Student: The target is a D,D-heptose 1,7-bisphosphate phosphatase from Bacillota. Which part of it does this 65-residue minibinder cover?

Target: MRKKAVFLDRDGTIIEEKNYLSNPDDVVLIEGASEAIKKLSQNNFYIIMVTNQSGVARGYFSEQDAVIVNNRVKQLLEQDGACIDAIYYCPHHPKGVVEGYNIDCECRKPNIGMAIKAKNEHQIDLSESYMIGDKKIDVEFALNANMKNGYLLATGHGKEEELPNNYGCKAKNILDAAKQILND

Starting binder: LPFENGNFRIKDLLEGHDKETWDAWMALAESIESSEHREAVADALTKWAGEKLAEIKERERRRAQ

A model of the two together, with the target as the first chain:
Amino acid sequence: MRKKAVFLDRDGTIIEEKNYLSNPDDVVLIEGASEAIKKLSQNNFYIIMVTNQSGVARGYFSEQDAVIVNNRVKQLLEQDGACIDAIYYCPHHPKGVVEGYNIDCECRKPNIGMAIKAKNEHQIDLSESYMIGDKKIDVEFALNANMKNGYLLATGHGKEEELPNNYGCKAKNILDAAKQILND
Amino acid sequence: LPFENGNFRIKDLLEGHDKETWDAWMALAESIESSEHREAVADALTKWAGEKLAEIKERERRRAQ
Repeated sequence: MRKKAVFLDRDGTIIEEKNYLSNPDDVVLIEGASEAIKKLSQNNFYIIMVTNQSGVARGYFSEQDAVIVNNRVKQLLEQDGACIDAIYYCPHHPKGVVEGYNIDCECRKPNIGMAIKAKNEHQIDLSESYMIGDKKIDVEFALNANMKNGYLLATGHGKEEELPNNYGCKAKNILDAAKQILND
Repeated sequence: LPFENGNFRIKDLLEGHDKETWDAWMALAESIESSEHREAVADALTKWAGEKLAEIKERERRRAQ
């Protein structure tokens, strides 16, 4: 009954990194993202996008803006035949200024609130699941959630990031990470 | 208040010179490649925007009297 999943960061993993992206017309898929997601789905992985969106807490864009951008990402993937099964985001940041959002929450990666919510809502076996992201915090998220592994991409911020001690693997991009997961 | 629950953008509440200042901050932020420097600019903009939001909230409070 429990499903294995691949958790994906959005910015720098599925789409090109843009500073506080709020306009859906600015969404650009990273080369290989649709192919990677299709391969993972075809191999019985549930595909879950998890993204920190502190722009809400900072007042840069609305929570609805974040939802619209996430839906545009899903739409672009669907045009290529790729499907995201669930989407979670964290709108909080302790240095924000929007009341109710300027908090230190459990859902902001590398805290695991989004992984726990996905586990409970979709019956995910986290110990058989993986995370792919372009920041150290994404690999820490996987480690903190006791996932089978976490993959740090060279795209986006990954060139400047290091793996946590004794955990995680590097990958050139999301397609490379998907290939590594499928050979694990 | 209309700016609760994350259903607003601070820039949409700004007028005149303050809106121009916001646009300048965002242009600066968009030009930065370094994640460290981008975060510092974001913190500064957030602080400035928070001050403007407080002024707007006080103005709306007075109108409700």

Tutor: Mostly loops, around target Asn19 and Tyr20, Arg58 to Asp65, and Lys95 to Tyr101. All structures and outcomes here are computed, so experiments might show something different.

Student: The first step is F8M. Binder Phe8 sits in a loop against target Val98. What happens?

Tutor: Predicted affinity falls. Met8 still meets Val98, and binder Met26 gains contact with target Tyr60, so the contacts don't explain the drop. We keep Phe8.

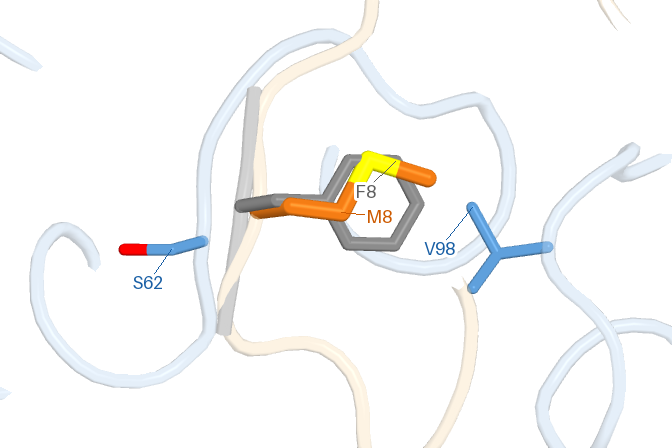
F8M near target Ser62 and Val98, with the old side chain gray, the new one orange and target residues blue. Dashes in these pictures mark polar contacts in a single prediction; some don't hold up in repeat predictions, and the text doesn't count them.

Student: What about G6L? Gly6, in the same loop, makes a backbone hydrogen bond with target Glu63's backbone.

Tutor: The modelled interaction gets much weaker, and the binder cannot be placed reliably. Glycine probably allows a backbone shape or close approach that leucine cannot, so it stays.

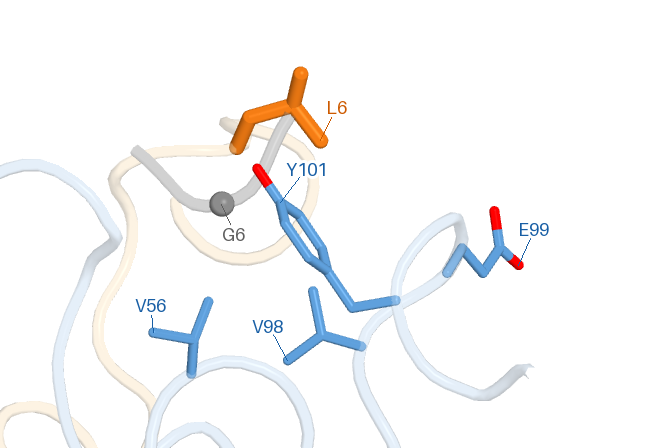
G6L with target Val56, Val98, Glu99 and Tyr101.

Student: In the binder's first helix, Trp22 rests against target Tyr60. How does W22V fare?

Tutor: It is computed to be strongly unfavorable. Val22 seems too short to hold the target. Binder Met26 picks up target Tyr20 and Tyr60 without compensating, and we retain Trp22.

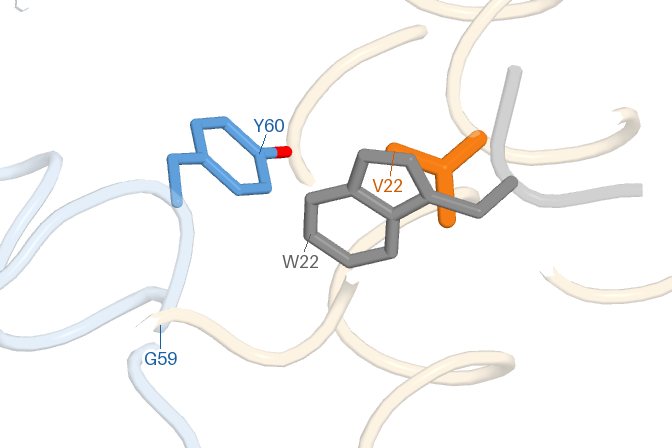
W22V beside target Gly59 and Tyr60.

Student: And D43Y, in the second helix? Asp43 forms salt bridges with target Arg58 and Lys95.

Tutor: Predicted affinity falls sharply, and no trustworthy binding arrangement emerges. A bulky, neutral ring likely suits those two positive charges poorly. Asp43 remains.

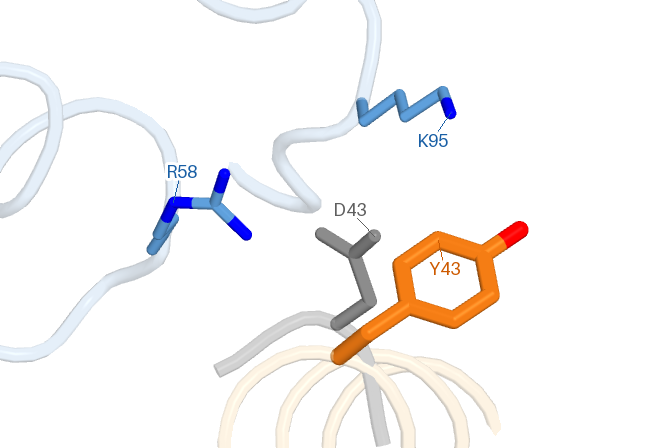
D43Y with target Arg58 and Lys95.

Student: Binder loop residue Arg9 lies against target Phe61 and pairs with Asp65. What does R9T do?

Tutor: It is expected to hurt. Thr9 touches target Tyr60 and Phe61, but the salt bridge is gone, which probably explains the loss. We stay with arginine.

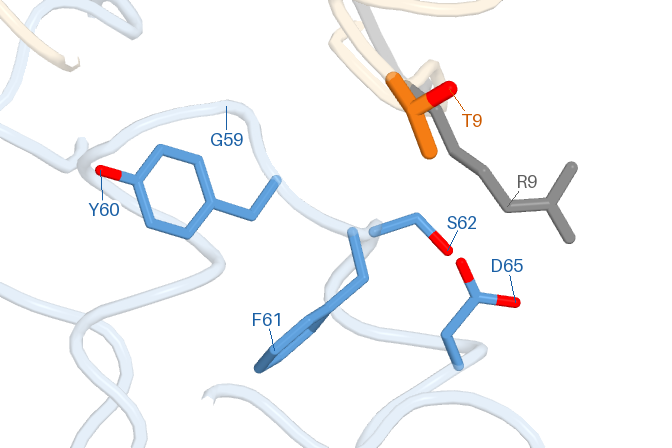
R9T near target Gly59, Tyr60, Phe61, Ser62 and Asp65.

Student: Next is M26W. In the starting design, Met26 of the first helix has no lasting contact with the target.

Tutor: The modelled interaction gets stronger. Trp26 lies against target Tyr20 and Tyr60, its broad ring apparently spanning the two. This mutation enters the working design.

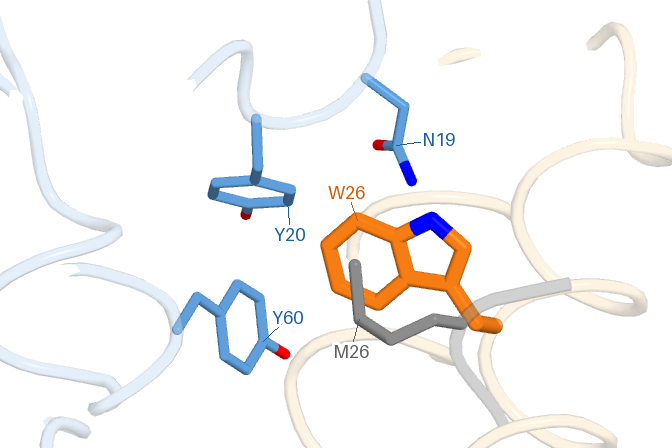
M26W with target Asn19, Tyr20 and Tyr60.

Student: In that design, binder loop residue Asn5 only grazes target Tyr101. What about N5K?

Tutor: Predicted affinity is essentially unchanged. Lys5 hydrogen-bonds to Tyr101 through backbone, as Asn5 does in the starting design, so the side chain may matter little. Asn5 stays.

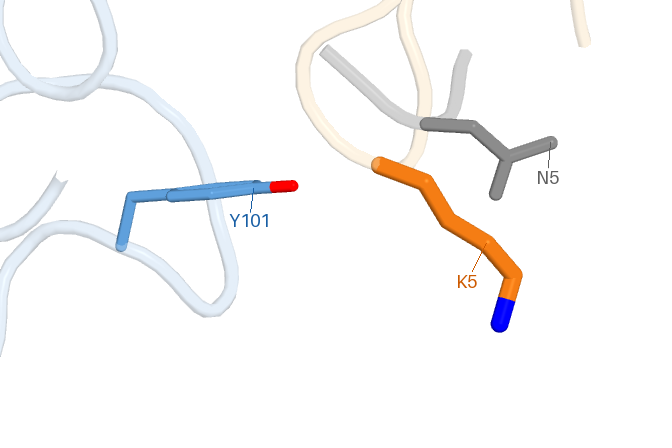
N5K beside target Tyr101.

Student: Thr46, in the second helix, hydrogen-bonds to target Arg58 and Tyr60 and nestles against Arg58, Gly96 and Val97. How does T46D do?

Tutor: It is expected to hurt badly. Asp46 makes a salt bridge with Arg58 and still bonds to and touches Tyr60, but loses Gly96 and Val97. A snug fit seems worth more than a charge pair, so we keep threonine.

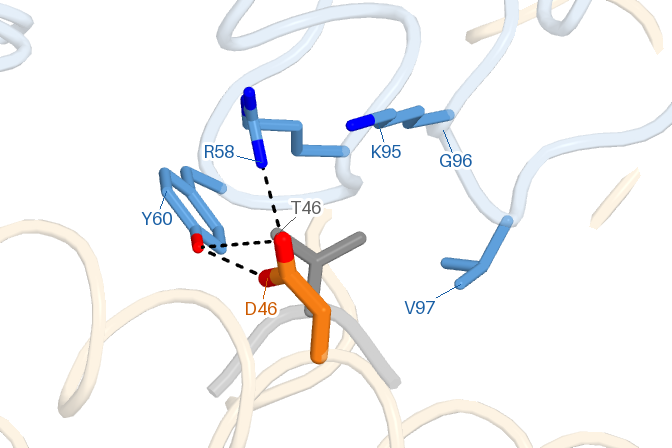
T46D among target Arg58, Tyr60, Lys95, Gly96 and Val97.

Student: What if W26K replaces the ring lying against target Tyr20 and Tyr60?

Tutor: The modelled interaction weakens greatly. Lys26 just brushes Tyr20, although binder Arg38 gains a hydrogen bond to target His157. A slim, charged chain probably cannot cover the tyrosines. Trp26 is retained.

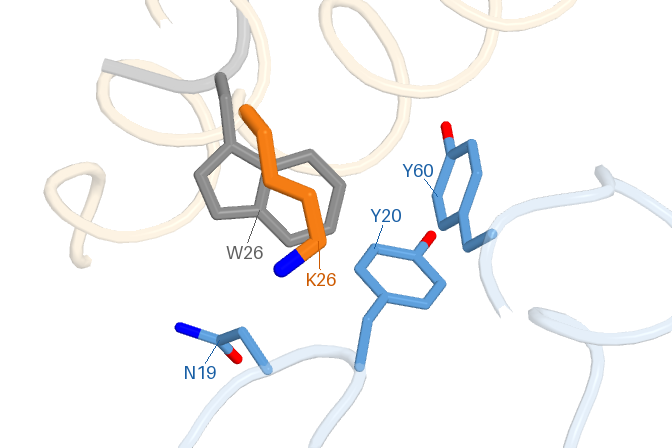
W26K with target Asn19, Tyr20 and Tyr60.

Student: Back at Phe8, against target Val98, what does F8Y give?

Tutor: Predicted affinity falls. Tyr8 keeps that contact, as methionine does, so again the contacts offer no explanation. Phenylalanine may simply fit best, and it stays.

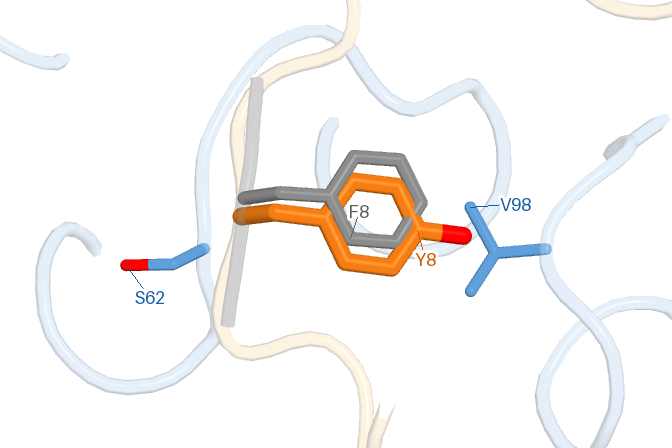
F8Y near target Ser62 and Val98.

Student: And T46R, where threonine meets target Arg58, Tyr60, Gly96 and Val97?

Tutor: That is computed to be highly unfavorable, leaving the binder's placement uncertain. Arginine likely crowds the spot and repels Arg58. With both charges faring poorly, small and neutral Thr46 remains.

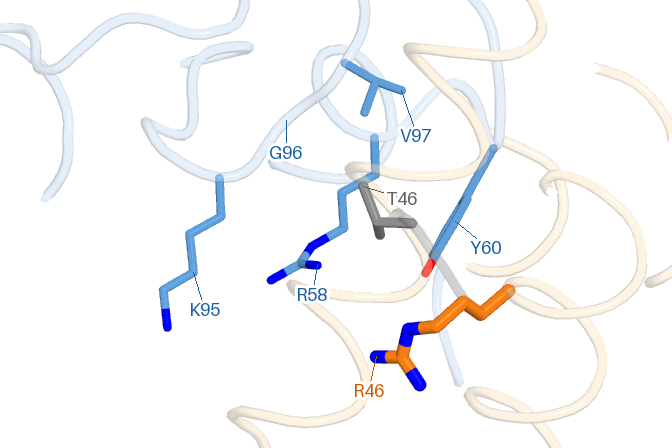
T46R laid onto the earlier design's pose, with target Arg58, Tyr60, Lys95, Gly96 and Val97.

Student: Glu33, in the loop between the binder's helices, makes only glancing contact with target Glu160. Does E33K matter?

Tutor: It is computed to be about neutral. Lys33 hardly reaches Glu160 either, probably too little for the charge reversal to count. We leave Glu33.

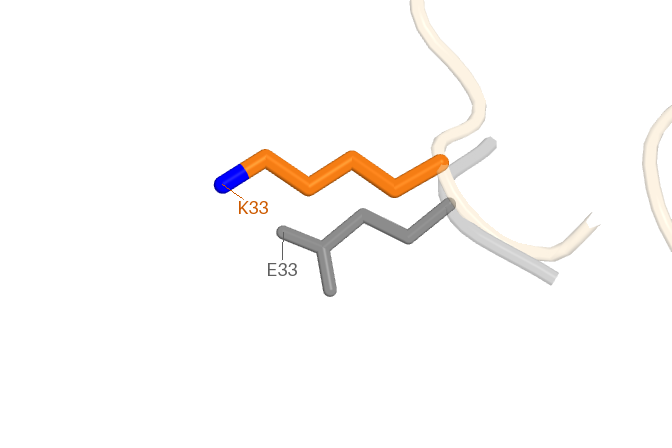
E33K, with no target residue close enough to draw.

Student: How about R9N, at the arginine that contacts target Phe61 and Asp65?

Tutor: The modelled interaction gets weaker. Asn9 keeps Phe61 and hydrogen-bonds to the backbone of target Tyr60, but like threonine it loses Asp65. That points to the salt bridge, and Arg9 stays.

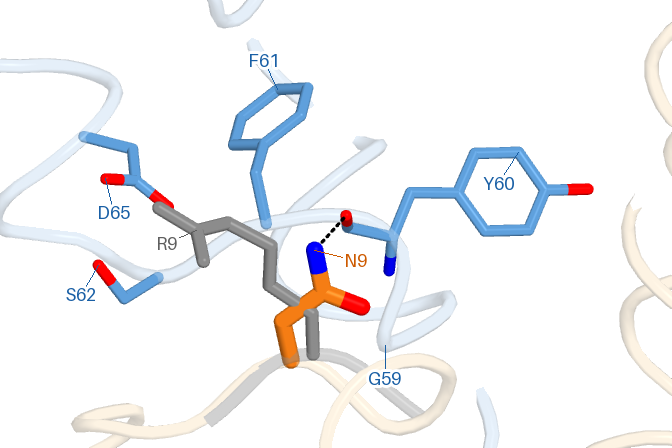
R9N near target Gly59, Tyr60, Phe61, Ser62 and Asp65.

Student: W26Y puts a different ring where tryptophan meets target Tyr20 and Tyr60. What follows?

Tutor: Predicted affinity falls. Tyr26 still lies against Tyr60 but trades its packing with Tyr20 for a hydrogen bond to that residue's backbone. Binder Arg38 also bonds to target Asn19. Tryptophan's larger surface seems more valuable, so we keep it.

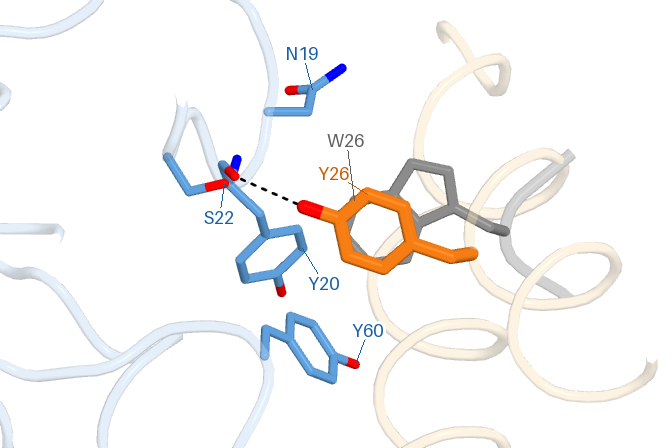
W26Y with target Asn19, Tyr20, Ser22 and Tyr60.

Student: Ala42, in the second helix, touches target Tyr20, with backbone hydrogen bonds to Arg58 and Tyr60. What does A42Y do?

Tutor: It is expected to help. Tyr42 contacts target Asn19, Tyr20 and Tyr60, keeping the backbone bond to Tyr60 though not to Arg58. Binder Glu39 gains a hydrogen bond to Tyr20. The ring likely fills space that alanine leaves open, and it joins Trp26 in the working design.

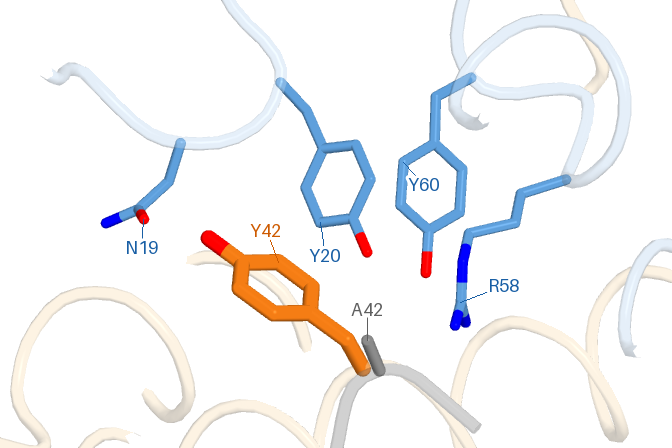
A42Y among target Asn19, Tyr20, Arg58 and Tyr60.

Student: His37, in that same helix, makes no persistent target contact. What about H37D?

Tutor: The modelled interaction stays about level. Asp37 doesn't engage the target either, and binder Thr46 loses contact with target Gly96 at no evident cost. His37 remains.

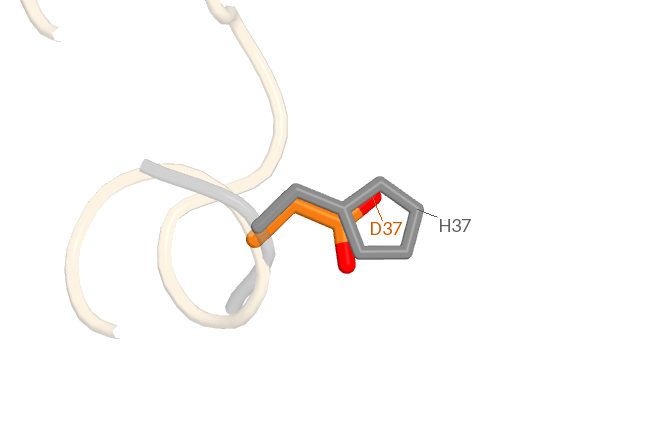
H37D, with no target residue within drawing range.

Student: And A27R? Ala27, in the first helix, has no regular partner on the target.

Tutor: Predicted affinity hardly moves. Arg27 finds no partner despite its length, which probably explains why. We keep alanine.

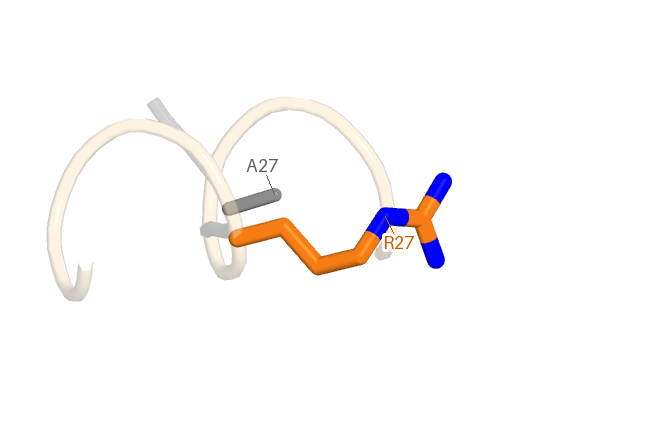
A27R, with no target residue near enough to show.

Student: Ile32, in the connecting loop, also lacks a stable target contact. How does I32A fare?

Tutor: It is expected neither to help nor to hurt. Ala32 likewise appears to lie outside the interface, and Ile32 stays.

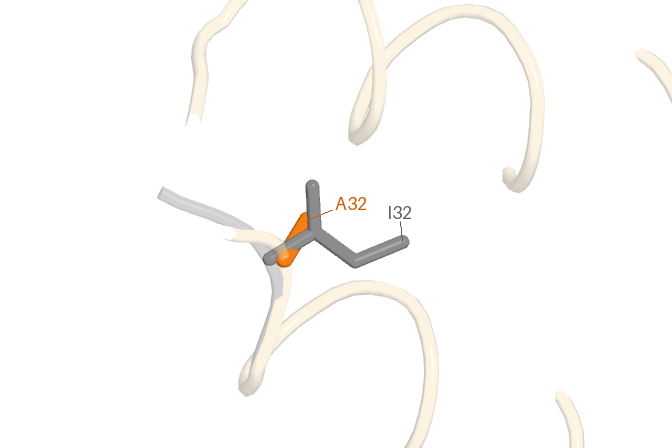
I32A, with no target residue close enough to appear.

Student: Which design comes out best overall?

Tutor: The one carrying M26W and A42Y. Its predicted affinity is far above the starting design's, and its interface is modelled with confidence.

Final binder: LPFENGNFRIKDLLEGHDKETWDAWWALAESIESSEHREAVYDALTKWAGEKLAEIKERERRRAQ

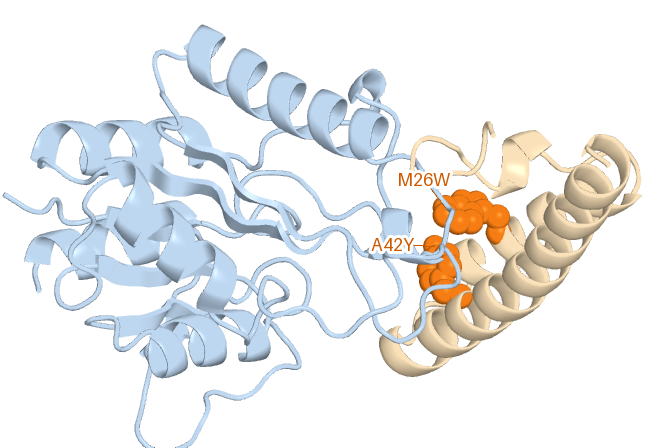
The final complex, with the target pale blue, the binder pale orange and side chains that differ from the start as orange spheres.

Student: So what does this target want from a binder?

Tutor: The predictions favor large aromatic side chains around target Tyr20 and Tyr60, supplied by binder Trp22, Trp26 and Tyr42. They also favor binder Asp43 facing target Arg58 and Lys95, Arg9 reaching target Asp65, and a small, neutral Thr46 tucked between target Arg58, Tyr60 and Val97. The binder's first loop does best with Gly6 beside target Glu63 and Phe8 against target Val98. Binder Glu39, Ile10 and Leu45 also make contacts, but are untested.

The single substitutions at binder positions 5, 27, 32, 33 and 37 make little predicted difference. The predictions argue against shrinking either tryptophan, adding bulk at 6, replacing Phe8 with methionine or tyrosine, removing the charges at 9 and 43, or placing a charge at 26 or 46.